The target is a PRD domain-containing protein from Granulicatella, possibly a single domain of it: MLEEKLDVLVVADVIDEDTKKYILKASDFFRNEMKINDDTKVEVFLIHLAMAESRRRKNEVLDAKMEEIIRNEVNNHHNFAECKEFWSRLSNYIGEEVYSENELEFIYLHLLNLLEGDKDVS

The starting binder is a nanobody (VHH), numbered sequentially along its chain: QLQLVESGGGLVQAGGSLRLSCTASGSVDTSGWFRQGPGKEREFVAYIRGNGGSTYYADSVKGRFTISRDNAKNTLYLQMNSLKSEDTAVYYCAAVDRGPLGVEIVWGKGTRVTVSS

The two are predicted to dock like this:
Amino acid sequence: MLEEKLDVLVVADVIDEDTKKYILKASDFFRNEMKINDDTKVEVFLIHLAMAESRRRKNEVLDAKMEEIIRNEVNNHHNFAECKEFWSRLSNYIGEEVYSENELEFIYLHLLNLLEGDKDVS
Amino acid sequence: QLQLVESGGGLVQAGGSLRLSCTASGSVDTSGWFRQGPGKEREFVAYIRGNGGSTYYADSVKGRFTISRDNAKNTLYLQMNSLKSEDTAVYYCAAVDRGPLGVEIVWGKGTRVTVSS
């Protein structure tokens, strides 16, 4: 379950309690999305978001860079506009934190993977 | 893929002792123990970071349980002394595995501890 995994991250000092609360709020958003029912993919996305938020709170930079081939596939994906709209709605719900462009690219990749196997969320 | 295997569970009388082991398939920076009692949610027991890192314990086990690690063997230990019936649970080892695409929480399949009166 997601909360058990977040508890491990907190005791390991990988994320703090405020990050855990932020992610639990994001999880509540997904519970209200009728078309998204792949709990494993939602969990993968939310753990990634936890790491991104932890880096943001610590003023740390994500060292990984997305390969250009992958970036082009994401930017040209037919669901990319839906992905950005979904992120906008999620971001409004959890408290519109500003992430770097590099962070957003990976957030979109994970979110796109989540939406690819699901029903229409429009 | 990191794998964790617990061992050392069993039946023990109240007041007795058991030592649990968790062997990892590779190097682990942080790891610890959780448990799930009958009809209960999984709860934190003890955690340790790095070689000789900080140890943390749930209030219910402080002074009775000791967490330790042998990094040469990739093995985490939980020494459980003065066992009580409420310590009856499936004990799980947990670790944080850092990969190129993100962080994964890895669990063992658990080892059962039963404390009889």
């Amino acid at each position: 379950m997601l909360e058990e995994k977040l508890d491990v991250l907190v005791v390991a000092d990988v994320i703090d309690e405020d990050t855990k609360k932020y992610i639990l709020k994001a999880s509540d958003f997904f519970r209200n999305e009728m078309k998204i029912n792949d709990d494993t993919k939602v969990e993968v996305f939310l753990i990634h978001l936890a790491m991104a938020e932890s880096r943001r709170r610590k003023n740390e930079v994500l060292d990984a860079k997305m390969e250009e081939i992958i970036r082009n596939e994401v930017n040209n994906h037919h669901n990319f506009a839906e992905c950005k709209e979904f992120w906008s709605r999620l971001s409004n719900y959890i408290g519109e934190e500003v992430y770097s462009e590099n962070e957003l690219e990976f957030i979109y990749l994970h979110l796109l993977n989540l939406l690819e196997g699901d029903k229409d969320v429009s | 893929q990191l794998q964790l295997v617990e061992s050392g569970g069993g039946l023990v009388q109240a007041g007795g002792s058991l030592r649990l082991s968790c062997t990892a398939s590779g190097s682990v920076d942080t790891s610890g123990w959780f448990r799930q009692g009958p009809g209960k949610e999984r709860e934190f027991v003890a955690y340790i970071r790095g070689n000789g890192g900080s140890t943390y314990y749930a209030d219910s086990v402080k002074g009775r349980f000791t967490i330790s690690r042998d990094n040469a063997k990739n093995t985490l230990y939980l020494q459980m002394n003065s066992l009580k019936s409420e310590d009856t649970a499936v004990y799980y080892c947990a670790a944080v595995d850092r990969g190129p695409l993100g962080v994964e929480i890895v669990w063992g399949k658990g080892t059962r501890v039963t404390v009889s009166s």

All structures and binding effects described here are computed predictions, not measurements.

The first variant, p.Val103Ala in the binder, is predicted to be strongly deleterious. Val103 rests against target Met51 in the starting design, whereas the alanine variant has no reliably modelled binding arrangement. The shorter side chain may give up hydrophobic contact that matters in this background. The starting design remains the incumbent, the best design so far.

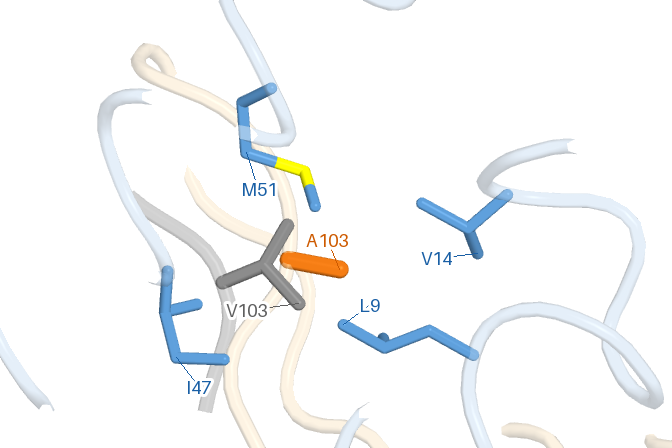
The p.Val103Ala change with target Leu9, Val14, Ile47 and Met51, showing the old side chain in gray, the new one in orange and target residues in blue. Here and below, any dashes link polar atoms that lie close in one sampled model; a bond that most other predictions lack is treated as absent in the text.

With p.Arg49Tyr, computed binding goes down. Binder Arg49 lies against target Ala12 and Asp13; tyrosine keeps the Ala12 contact and hydrogen-bonds to the backbone of target Val11, but loses Asp13. A positive side chain beside that acidic residue may be worth more than the new hydrogen bond. Arginine is retained.

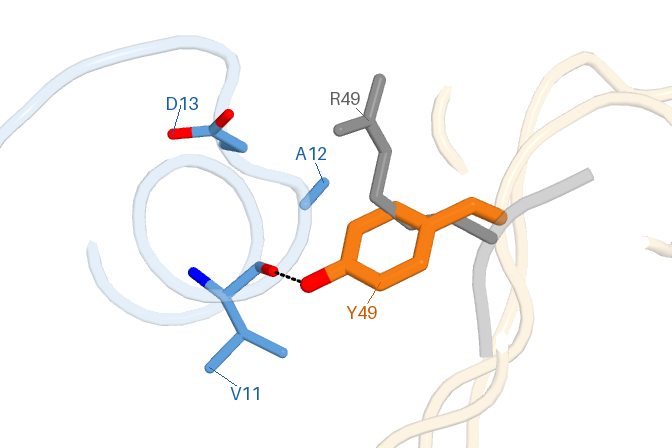
The p.Arg49Tyr change with target Val11, Ala12 and Asp13.

The combination of p.Tyr47Phe, p.Arg49His, p.Val96Met and p.Leu101Ser is computed to be highly unfavorable. In the incumbent, Tyr47 contacts target Val11 and Ala12, Arg49 meets Ala12 and Asp13, Val96 meets Leu9, and Leu101 grazes His48 and His110. The variant cannot be placed on the target with confidence, so the loss cannot be traced to any one change, and none is kept.

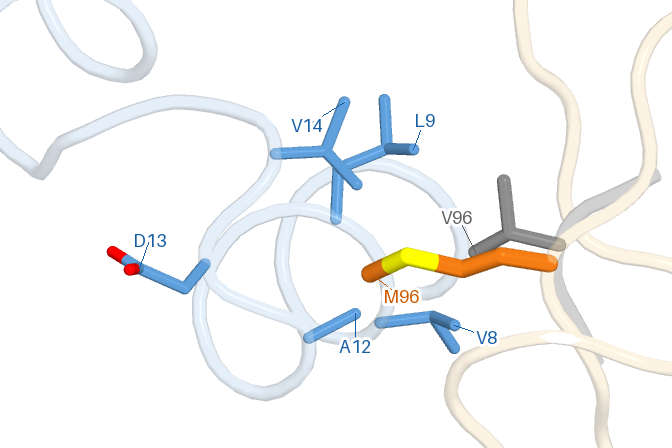
The p.Val96Met change, overlaid on the incumbent's pose, with target Val8, Leu9, Ala12, Asp13 and Val14.

Pairing p.Tyr56Phe with p.Val103Tyr is predicted to be severely damaging. Binder Tyr56 only brushes target Val11, while Val103 sits against target Met51. An aromatic ring at 103 may be too bulky, but the variant's placement is uncertain and removal of the Tyr56 hydroxyl could also contribute. The incumbent stands.

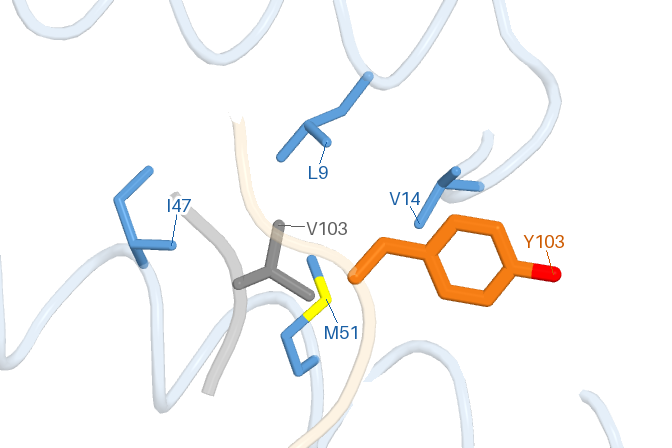
The p.Val103Tyr change with target Leu9, Val14, Ile47 and Met51.

When p.Thr30Val, p.Arg98Trp, p.Leu101Ser and p.Val103Trp are made together, computed binding falls sharply. Three of the original residues make only glancing contacts with the target: Thr30 with Ala12, Arg98 with Val14, and Leu101 with His48 and His110. Bulk replacing Val103 beside target Met51 is again a plausible cause, although there is no dependable complex in which to check it. The set is discarded.

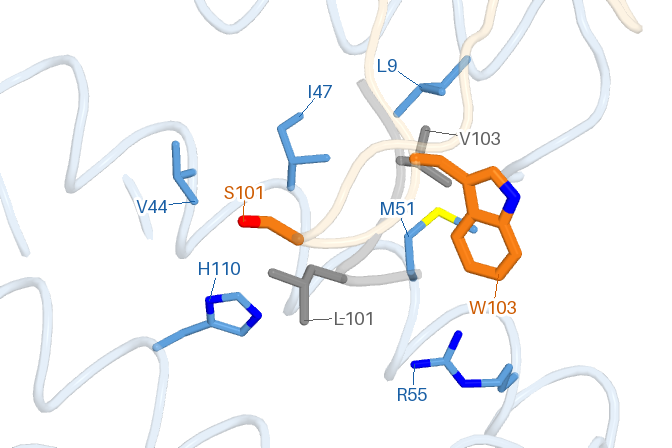
The p.Val103Trp and p.Leu101Ser changes, overlaid on the incumbent's pose, with target Leu9, Val44, Ile47, Met51, Arg55 and His110.

The single change p.Ile105Val is predicted to be beneficial, and this variant becomes the incumbent. Both side chains lie against Lys5, Val8 and Leu9 on a target helix, so the contacts do not explain the gain. Valine keeps the branched, hydrophobic character of isoleucine with one carbon fewer, and may simply fit this surface more easily.

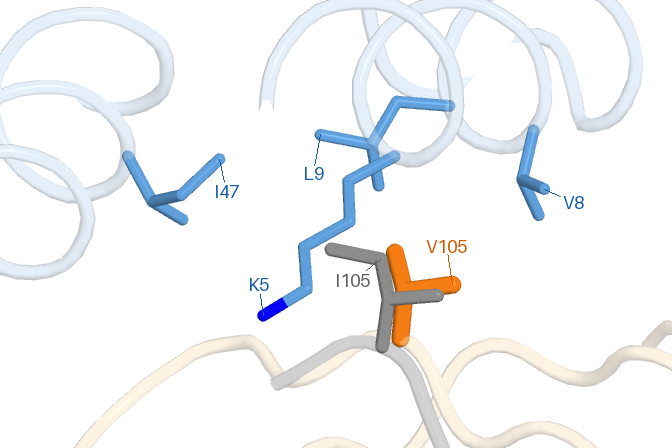
The p.Ile105Val change with target Lys5, Val8, Leu9 and Ile47.

Adding p.Ala94Leu and p.Val103Leu is computed to be very unfavorable. Binder Ala94 sits against target Val8, and Val103 against target Met51. Both changes enlarge a side chain that already touches the target, and no convincing binding arrangement emerges. Crowding at either site is a reasonable inference, and neither leucine is carried forward.

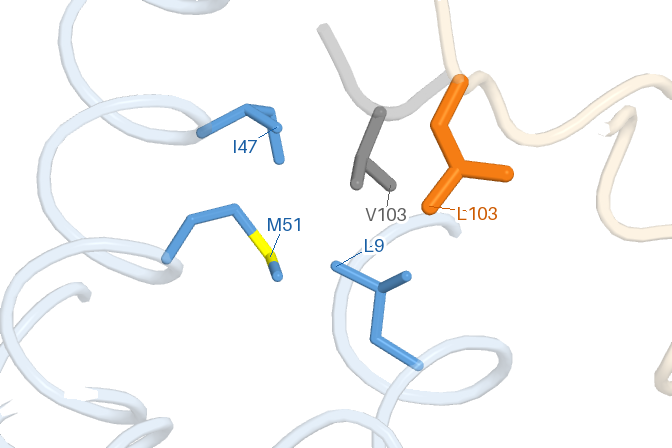
The p.Val103Leu change, overlaid on the incumbent's pose, with target Leu9, Ile47 and Met51.

The pair p.Thr30Ser and p.Val103Ala is predicted to be advantageous, and both enter the incumbent. Serine at 30 skims target Ala12 as threonine does, while position 103 exchanges target Met51 for Val14. Binder Leu101 gains contacts with target Leu62 and Phe106 and a backbone hydrogen bond to Arg55, although binder Val96 loses target Leu9 and Val14. These shifts suggest that the binder loop settles differently and engages another hydrophobic patch. Because p.Val103Ala alone is predicted to be strongly deleterious in the starting design, its effect appears to depend on Val105, Ser30 or both.

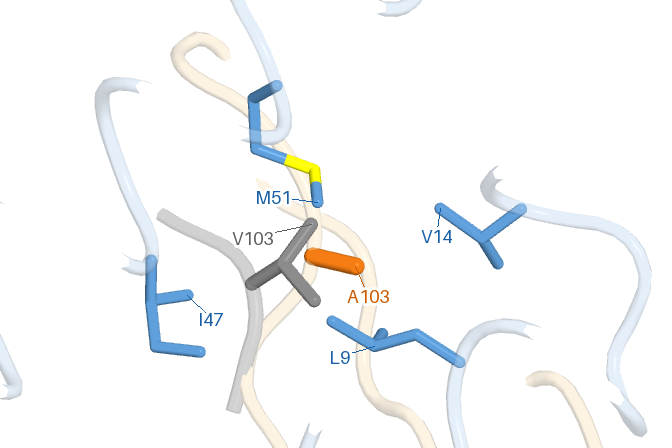
The p.Val103Ala change with target Leu9, Val14, Ile47 and Met51.

With p.Ser31Asn, p.Asp97Ile, p.Leu101Pro and p.Gly102Ser, computed binding goes up, and all four are carried forward. Positions 31 and 97 have no persistent target contact before or after. Pro101 preserves the leucine's contacts with target His48, Leu62 and Phe106, along with the backbone hydrogen bond to Arg55. Ser102 settles against target His48, whereas glycine only grazes Met51 and Arg55. Binder Val96 also regains target Leu9, and Ala103 leaves target Val14. Introducing proline and removing glycine could stiffen the loop in a useful shape, but no single change can be credited.

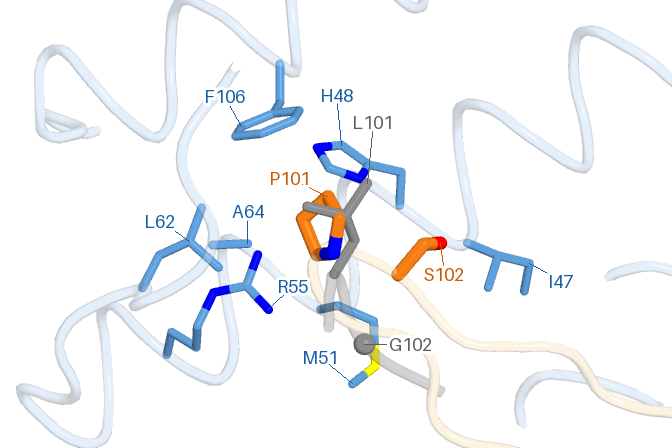
The p.Leu101Pro and p.Gly102Ser changes with target residues including His48, Met51, Arg55, Leu62 and Phe106.

A variant carrying p.Asp29Tyr and p.Gly99Leu is predicted to be neutral. Neither original residue touches the target consistently. Tyr29 reaches target Val14, while Leu99 finds no lasting partner. The added hydrophobic contact brings no evident net gain in this pairing, and the incumbent is unchanged.

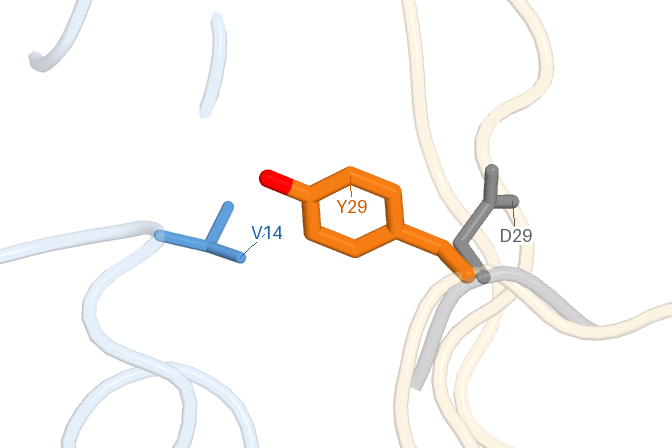
The p.Asp29Tyr change with target Val14.

Together, p.Arg49Trp and p.Val105Lys are predicted to be strongly deleterious. In the incumbent, Arg49 hydrogen-bonds to the backbone of target Val11 and contacts Ala12 and Asp13, while Val105 lies against target Lys5, Val8 and Leu9. The variant has no trustworthy modelled complex and is dropped. Tryptophan removes the positive charge near Asp13, and lysine would bring one to a largely hydrophobic patch beside Lys5; either could be costly.

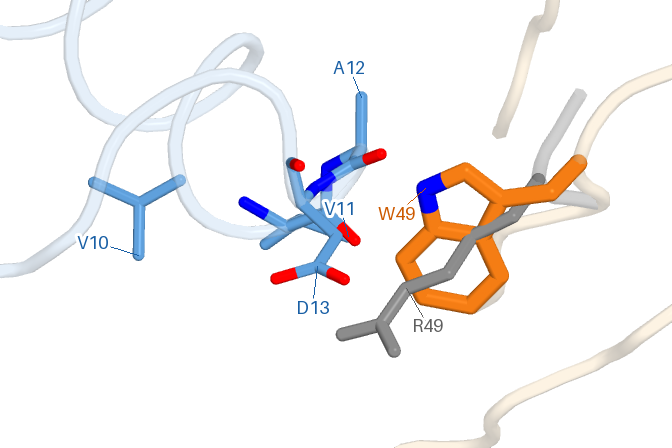
The p.Arg49Trp change, overlaid on the incumbent's pose, with target Val10, Val11, Ala12 and Asp13.

For p.Pro101Lys with p.Val105Arg, computed binding drops steeply. Binder Pro101 occupies the patch formed by target His48, Leu62 and Phe106, and Val105 covers target Lys5, Val8 and Leu9. The new contacts cannot be assigned reliably, but long, positive side chains probably suit these surfaces poorly, especially with target Arg55 and Lys5 nearby. Proline and valine stay.

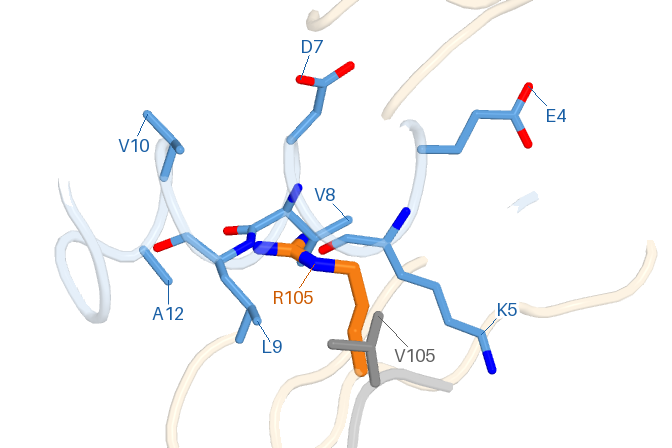
The p.Val105Arg change, overlaid on the incumbent's pose, with target residues including Glu4, Lys5, Val8 and Leu9.

Combining p.Arg49Tyr with p.Pro101Met is computed to be unfavorable. Tyr49 keeps the hydrogen bond to the target Val11 backbone but again loses Asp13, and binder Tyr47 loses target Val8. Met101 still contacts target Leu62 and Phe106, though its backbone hydrogen bond moves from Arg55 to His48. Since p.Arg49Tyr alone lowers computed binding in the starting design, methionine need not be responsible. Neither change is adopted.

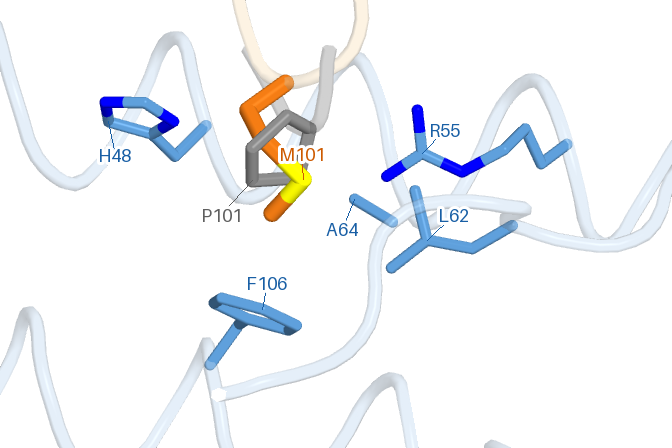
The p.Pro101Met change with target His48, Arg55, Leu62, Ala64 and Phe106.

The set p.Ser30Asp, p.Tyr47Asn, p.Ala94Ser and p.Val96Pro is predicted to be highly damaging. Binder Tyr47 spans target Val8, Val11 and Ala12, whereas asparagine reaches only Val11, hydrogen-bonding to its backbone. Pro96 trades target Leu9 for Val8, Ala12 and Val14, Ser94 stays against Val8, and Asp30 still just brushes Ala12. Elsewhere, binder Phe34 gains target Val11 and Arg49 loses Ala12. Reduced aromatic coverage and added polarity on a hydrophobic helix face may outweigh the new contacts. The incumbent is retained.

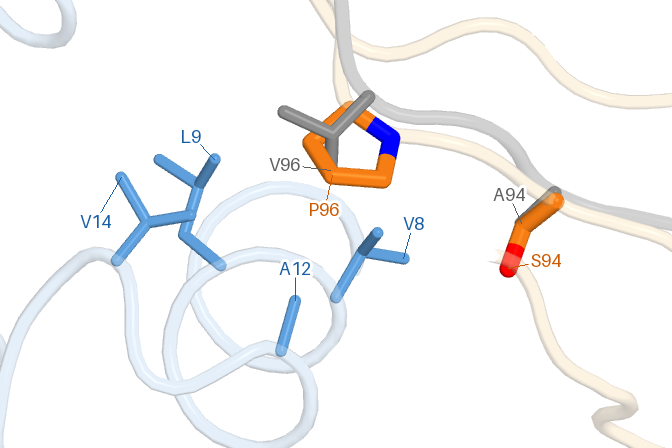
The p.Val96Pro and p.Ala94Ser changes with target Val8, Leu9, Ala12 and Val14.

With p.Ser30Met and p.Arg49Ile, computed binding goes down by a wide margin. Met30 lacks even serine's light contact with target Ala12. Ile49 still touches Ala12 but loses Asp13 and the hydrogen bond to the Val11 backbone, and binder Tyr47 parts from target Val8. The missing polar interactions at 49 are a likely contributor, and the pair is set aside.

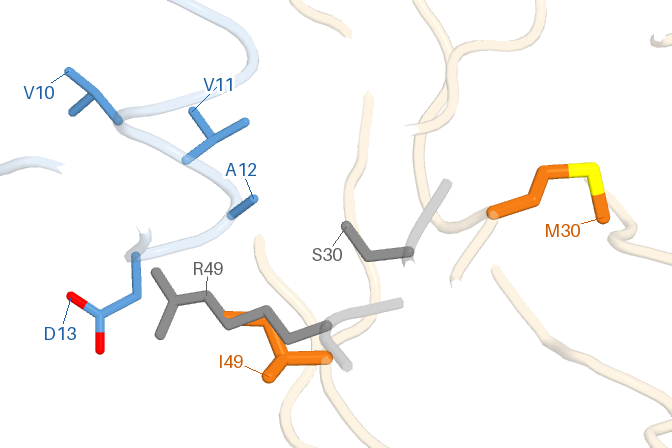
The p.Arg49Ile and p.Ser30Met changes with target Val10, Val11, Ala12 and Asp13.

At the same positions, p.Ser30Arg and p.Arg49Leu are computed to be strongly unfavorable. Arg30 forms a hydrogen bond to the backbone of target Ala12, but Leu49, like isoleucine, retains only Ala12, and binder Tyr47 again loses target Val8. An arginine at 30 apparently cannot stand in for the one at 49. The incumbent holds.

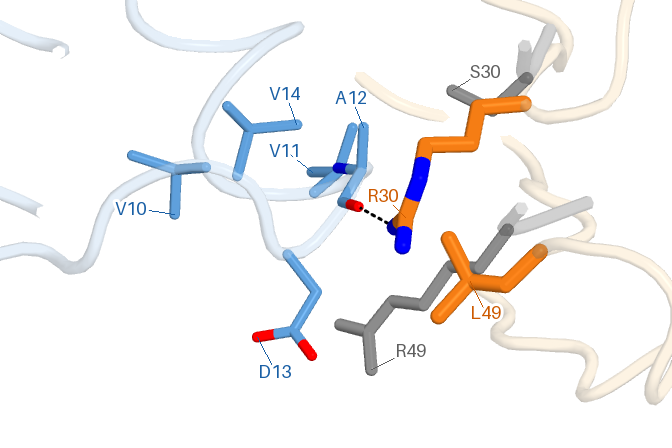
The p.Arg49Leu and p.Ser30Arg changes with target Val10, Val11, Ala12, Asp13 and Val14.

A variant with p.Arg49Gln, p.Pro100Tyr, p.Ser102Thr and p.Val105Ile is predicted to be deleterious and is not kept. Where Pro100 only grazes target Ala64, tyrosine contacts Leu62, Asp63 and Ala64 and hydrogen-bonds to the Asp63 backbone. Thr102 keeps target His48, and Ile105 adds target Ile47 to valine's contacts. Gln49 preserves the Val11 hydrogen bond and the Ala12 contact but loses Asp13. That loss and the reversal of the favorable p.Ile105Val change may outweigh the broader interface, though their effects are not separated.

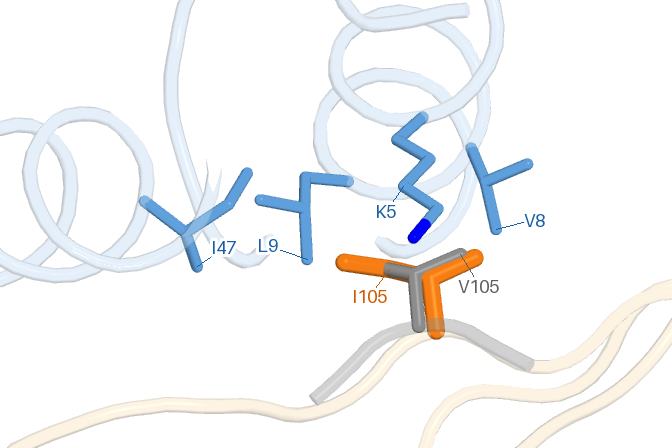
The p.Val105Ile change with target Lys5, Val8, Leu9 and Ile47.

The best design overall carries p.Thr30Ser, p.Ser31Asn, p.Asp97Ile, p.Leu101Pro, p.Gly102Ser, p.Val103Ala and p.Ile105Val. Its interface is modelled with confidence, and its predicted binding is far better than that of the starting design.

Its sequence is: QLQLVESGGGLVQAGGSLRLSCTASGSVDSNGWFRQGPGKEREFVAYIRGNGGSTYYADSVKGRFTISRDNAKNTLYLQMNSLKSEDTAVYYCAAVIRGPPSAEVVWGKGTRVTVSS

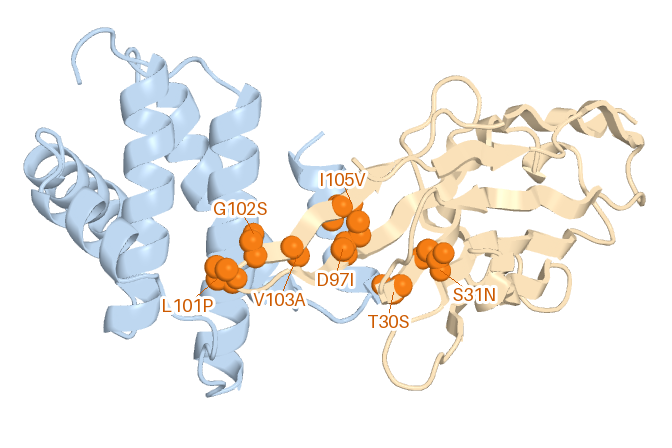
The final complex, with the target in pale blue, the binder in pale orange and side chains that differ from the start as orange spheres.

The predictions favor a binder that covers the target helix around Val8, Leu9, Val11 and Ala12 with aromatic and compact hydrophobic side chains. Binder Phe34, Phe44, Tyr47 and Trp107 supply the rings, and Ala94, Val96 and Val105 supply the smaller groups, with valine preferred to isoleucine at 105. Binder Arg42 contacts target Glu4, although it, Phe34, Phe44 and Trp107 are never varied. Arginine is favored at 49, where it both hydrogen-bonds to the Val11 backbone and reaches Asp13, a combination seen with none of its replacements.

On the second patch, the predictions favor a loop of compact residues. Binder Pro101 meets target His48, Leu62 and Phe106 and offers its backbone to Arg55, Ser102 lies against His48, and Ala103 contacts Met51 in the final complex. These residues are supported as a combination, since alanine at 103 is computed to be strongly unfavorable on its own. The changes to avoid, inferred mostly from variants with several at once, are replacement of Arg49, bulky side chains at 94 or 103, positive charge at 101 or 105, and small polar residues in place of the hydrophobic cover at 47 and 94.